User: An arginine flanked by glycines sits on a strand of nitrogen regulatory protein P-II. What can we learn about designing a minibinder for that surface?

The target is: MMHFKLIVVMSRTDLTDRIVDAAKAAGATGATVVPGRGTGIHEARTFFGLTLDIQRDISFMLVEEHLTPGILAAIHEGGNFASPGTGIAFALRVDEVAGLESQIPRFKEELEALAKDATPTS

The starting binder is: SEELEKKMKGMTKEELANHITDTFFRIGDLMDGKDDPDYDKEEAEKEIKELFEEVAEYVKELLKKLIEEN

Model: We can compare each candidate with the incumbent, the best design so far. All structures and binding effects here are model predictions, and experiments might show otherwise. The starting binder has no reliable placement on the target.

User: What does Val55Ile do, in the binder's third helix?

Model: It is predicted to be harmless, but no help. The slightly larger side chain leaves the placement uncertain, and the starting design stays.

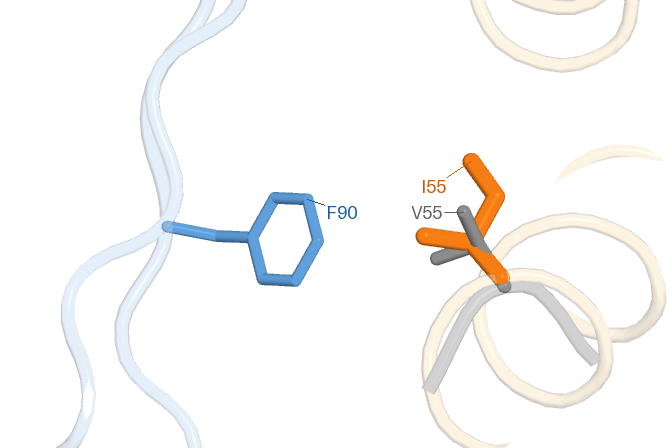
Val55Ile near target Phe90, with the old side chain gray, the new one orange and target residues blue. Each close-up shows one of several predicted models, with close polar atoms joined by dashes; the description keeps to bonds found in a majority of the models.

User: And Asn18Phe/Asp22Ile/Phe52Met, across the second and third helices?

Model: This candidate is predicted to bind more weakly. Neither it nor the incumbent docks convincingly, so contacts cannot explain the difference.

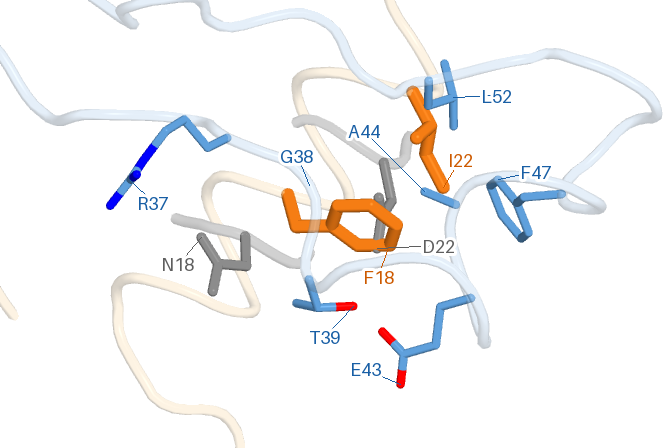
Asn18Phe and Asp22Ile near target Arg37, Gly38 and Thr39.

User: What about Gly28Met, in the second helix?

Model: A large predicted gain makes it the incumbent. The binder now has a well-defined position, with Met28 lying against target Gly85, Gly87 and Ile88. Glycines leave the target's backbone exposed, and a long, flexible side chain plausibly covers that patch. Methionine also suits a helix better than glycine does.

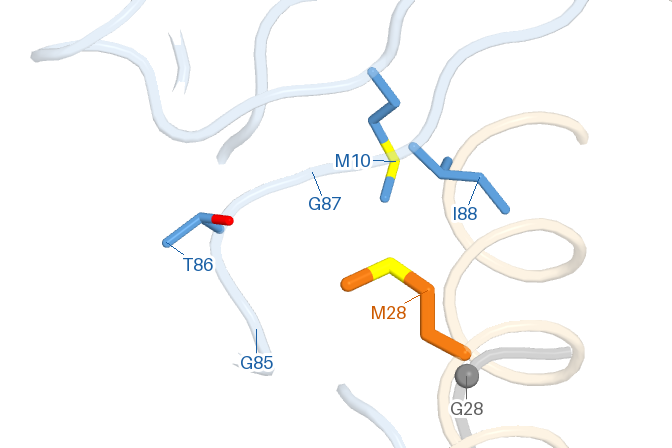
Gly28Met with target Met10, Gly85, Gly87 and Ile88.

User: Next is Thr21Val/Asp22Asn/Val55Ala.

Model: The set is expected to enhance affinity, and all three swaps carry forward. Val21 keeps threonine's contacts with target Met10, Gly36, Arg37 and Arg56, and adds Ile58. Asn22, like the aspartate, touches target Gly38 and hydrogen-bonds to the Thr39 backbone. Ala55 gives up valine's contact with target Phe90. Replacing a hydroxyl with a methyl may suit the partly hydrophobic surroundings of position 21, but no single swap can take the credit.

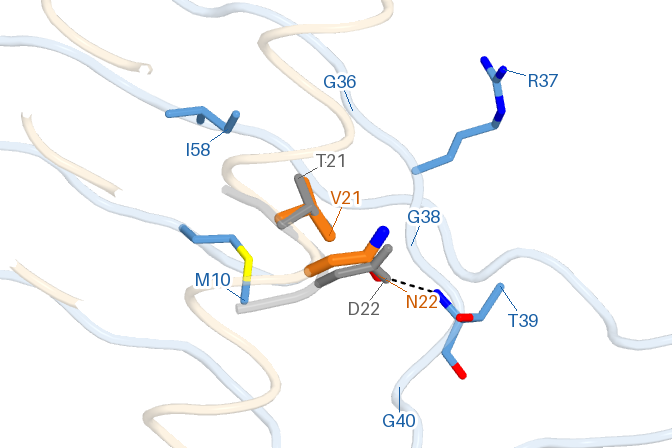
Thr21Val and Asp22Asn with target Met10, Gly36 to Gly40, and Ile58.

User: How does Ala17Phe fare, earlier in the second helix?

Model: It is predicted to weaken binding greatly. Alanine only grazes target Val34, Pro35, Gly36 and Ile58, whereas the ring presses against them and Asp57. The binder shifts: its Asn18 loses contact with target Arg37, backbone hydrogen bond included, and its Val21 leaves Gly36. There seems to be too little room for a ring.

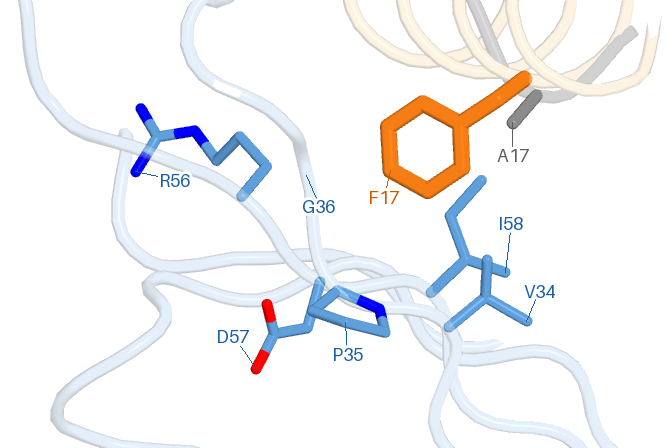
Ala17Phe with target Val34, Pro35, Gly36, Asp57 and Ile58.

User: And Asn22Leu/Ile27Gly/Ile67Met?

Model: The result is a large predicted loss, with no dependable docking left. Leucine's side chain cannot make Asn22's hydrogen bond to target Thr39, and glycine removes the side chain touching target Ile88 while probably loosening the second helix. Binder Ile67 has no lasting target contact to lose at this stage. The blame cannot be divided.

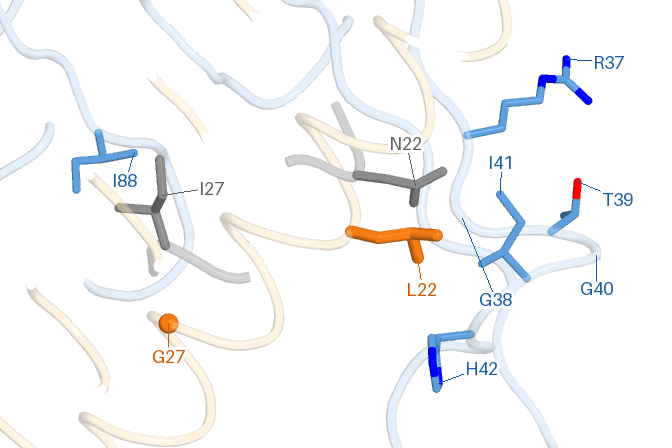
Asn22Leu and Ile27Gly with target Gly38, Thr39 and Ile88.

User: What happens with Ala56Ile, in the third helix?

Model: The swap is predicted to be harmless. Both residues touch target Leu92, and the extra bulk finds no new partner, so alanine stays.

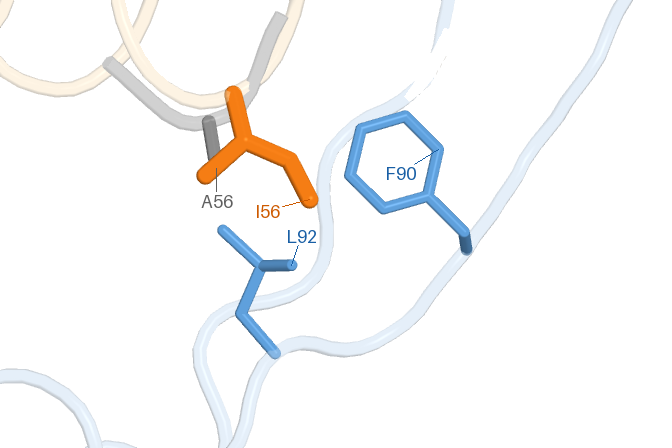
Ala56Ile beside target Phe90 and Leu92.

User: How about Val21Pro/Ala56Val/Ile67Gln?

Model: This combination is expected to reduce affinity sharply, and the binder's placement becomes uncertain. Proline is the likeliest culprit, since it disrupts helical hydrogen bonding right where Val21 meets target Met10, Arg37 and Ile58. Position 56 tolerates isoleucine, and Ile67 has no stable target partner here, but these swaps are not tested separately.

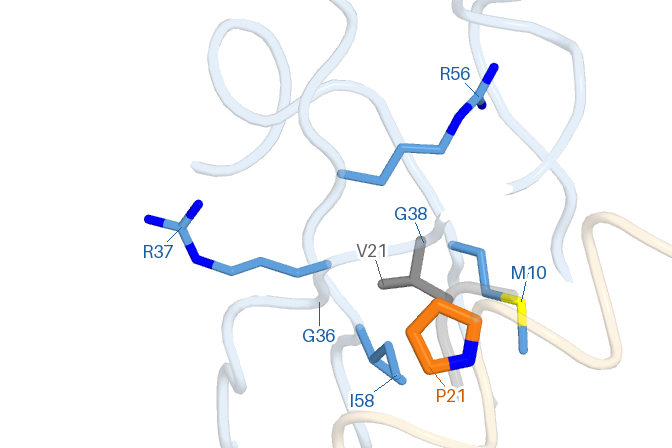
Val21Pro with target Met10, Gly36, Arg37, Arg56 and Ile58.

User: What does Phe24Leu do, in the second helix?

Model: It is predicted to strengthen binding, and it joins the incumbent. Leucine keeps the ring's contacts with target Met10, Ile88 and Phe90 but loses Val8. Elsewhere, binder Lys60 gains a hydrogen bond to the backbone of target Glu96. The smaller hydrophobic side chain may let the helices settle more comfortably.

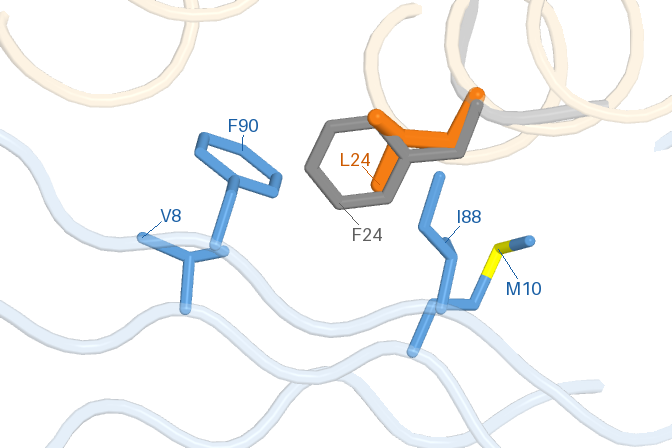
Phe24Leu with target Val8, Met10, Ile88 and Phe90.

User: And Leu66Met, late in the third helix?

Model: Predicted binding is essentially unchanged, so leucine stays. It brushes target Val34 and Leu114, while methionine rests more firmly on Val34 alone. Binder Lys60 loses its hydrogen bond, which suggests that bond is not essential.

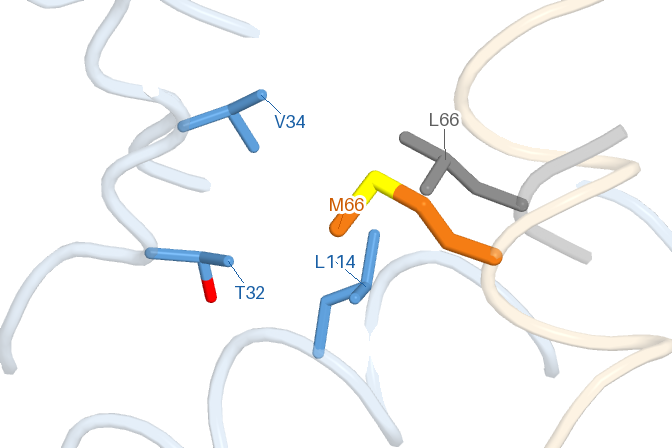
Leu66Met with target Thr32, Val34 and Leu114.

User: What about Asn18Val?

Model: It is predicted to be very harmful. Valine still touches target Arg37 but cannot make asparagine's hydrogen bond to its backbone, probably leaving a polar group covered and unpaired. Binder Lys60 also leaves target Glu96 and Val97, while binder Leu66 moves closer to Val34.

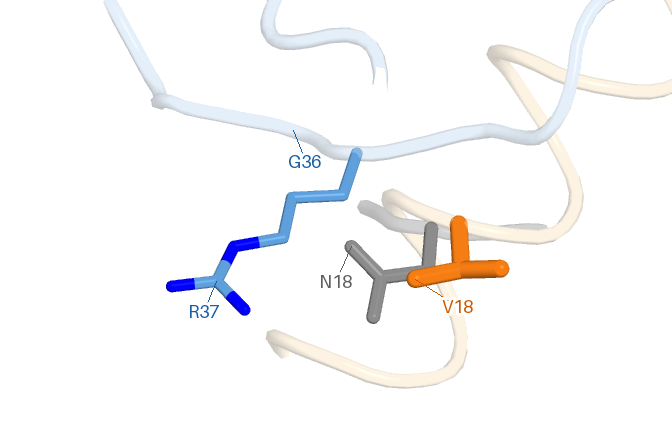
Asn18Val beside target Gly36 and Arg37.

User: Next is Asp29Phe/Leu63Phe/Ile67Leu.

Model: This candidate is predicted to bind more weakly. On the second helix, Phe29 loses aspartate's contact with target Ile41. On the third, Phe63 keeps target Phe60 and adds Leu6, Leu100 and Phe107. Ile67 now touches target Phe107 and Glu110 in the incumbent, and leucine trades Glu110 for Gln103. Binder Glu14 also gains a salt bridge with target Arg37. Added contacts evidently do not guarantee a better fit, and the cause of the loss is unclear.

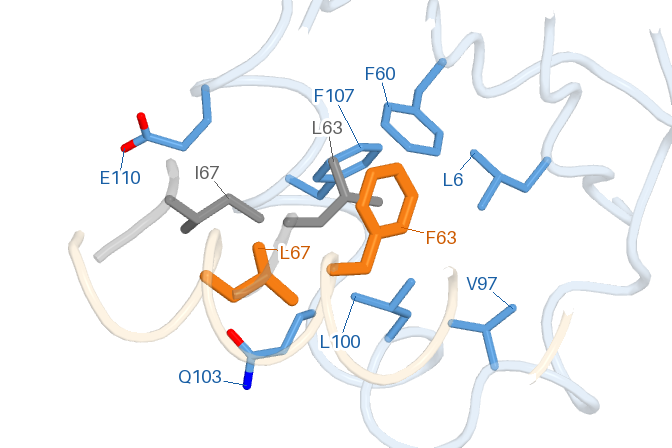
Leu63Phe and Ile67Leu with target Leu6, Phe60, Leu100, Gln103, Phe107 and Glu110.

User: How does Met28Tyr fare?

Model: Expected affinity falls steeply. Tyrosine reaches target Met10 and hydrogen-bonds to the Gly87 backbone, but abandons Gly85 and Ile88. Binder Lys60 loses its hydrogen bond too. A rigid ring probably cannot follow this surface as methionine does.

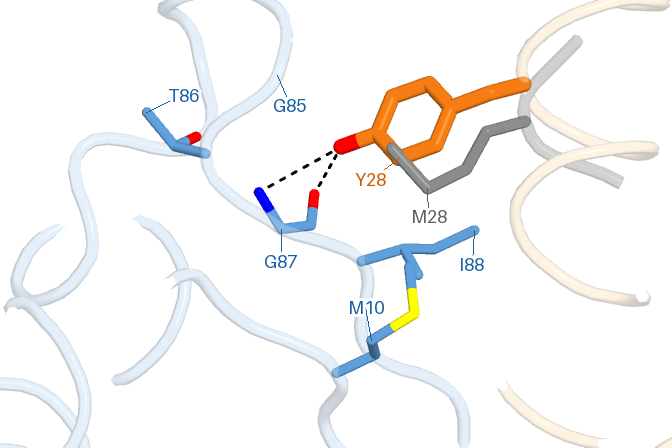
Met28Tyr with target Met10, Gly85, Gly87 and Ile88.

User: And Asn18Ala?

Model: It is predicted to weaken binding. Alanine only skims target Arg37, Gly38 and Thr39, and the hydrogen bond to Arg37 is gone. Binder Val21 loses Arg37, Phe25 loses Gly38 and Lys60 loses its hydrogen bond, though Val59 gains target Leu92. As with valine, the missing polar link is a likely cause.

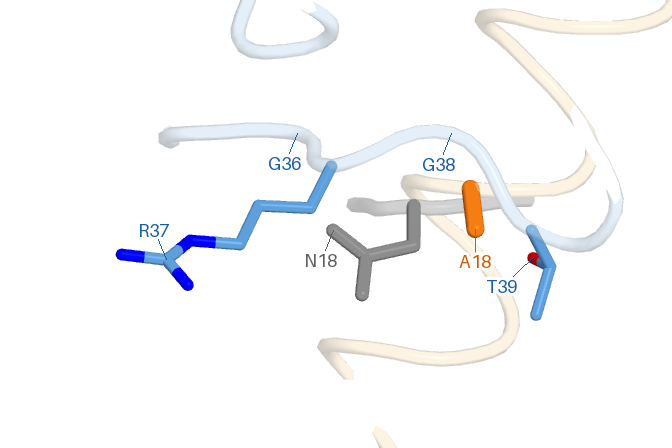
Asn18Ala with target Gly36, Arg37, Gly38 and Thr39.

User: What does Val59Gln do, in the third helix?

Model: It brings a large predicted loss, and the binder no longer docks reliably. Valine nestles against target Val8 and Phe60, a hydrophobic spot where a longer, polar amide would probably struggle to find hydrogen-bond partners.

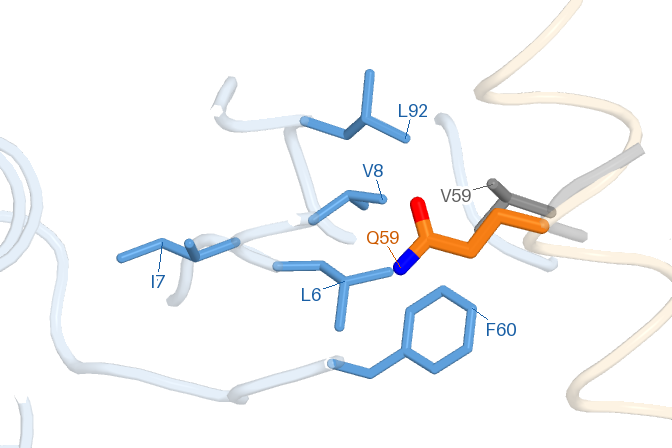
Val59Gln, overlaid on the incumbent's pose, with target Leu6, Val8, Phe60 and Leu92.

User: What about Asn18Ser/Met28Leu/Lys60Tyr?

Model: Together they are expected to reduce affinity. Ser18 keeps the hydrogen bond to the target Arg37 backbone but loses the close packing there. Leu28 holds target Gly87 and Ile88 without reaching Gly85. Tyr60 gives up lysine's contacts with target Glu96 and Val97, and binder Phe25 slips off target Gly38. Any of these losses could contribute.

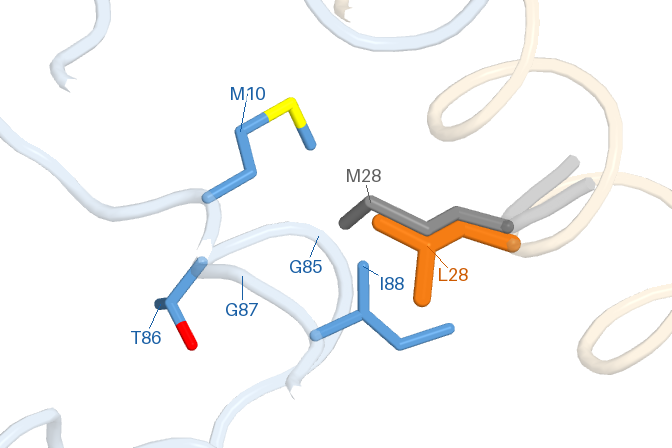
Met28Leu with target Met10, Gly85, Gly87 and Ile88.

User: Which design comes out best overall?

Model: The incumbent, carrying Thr21Val/Asp22Asn/Phe24Leu/Gly28Met/Val55Ala. It has a confidently modelled interface and is predicted to bind far more tightly than the start.

Its sequence is: SEELEKKMKGMTKEELANHIVNTLFRIMDLMDGKDDPDYDKEEAEKEIKELFEEAAEYVKELLKKLIEEN

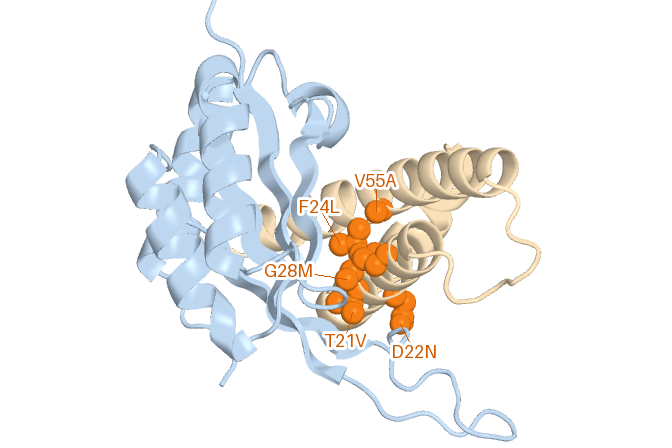
The final complex, with the target pale blue, the binder pale orange and side chains that differ from the start as orange spheres.

User: So what does this target want from a binder?

Model: The predictions favor two helices laying hydrophobic side chains across the target's strands, with polar links to its exposed backbone. On the binder's second helix, that means flexible methionine at 28 over the glycine-rich patch, leucine in preference to phenylalanine at 24, and a small residue at 17. Val21 and Phe25 lie against target Met10 and Arg56. Asn18 and Asn22 hydrogen-bond to the backbone at target Arg37 and Thr39, with the clearer evidence for Asn18.

On the third helix, the predictions favor a compact hydrophobic residue at 59, facing target Val8 and Phe60. Binder Phe52, Lys60, Leu62, Leu63 and Ile67 extend the interface, though none is tested alone, while 56 and 66 tolerate the hydrophobic alternatives tried.

They argue against phenylalanine at 17, tyrosine at 28, nonpolar replacements for Asn18 and glutamine at 59, and less directly against proline or glycine within the second helix.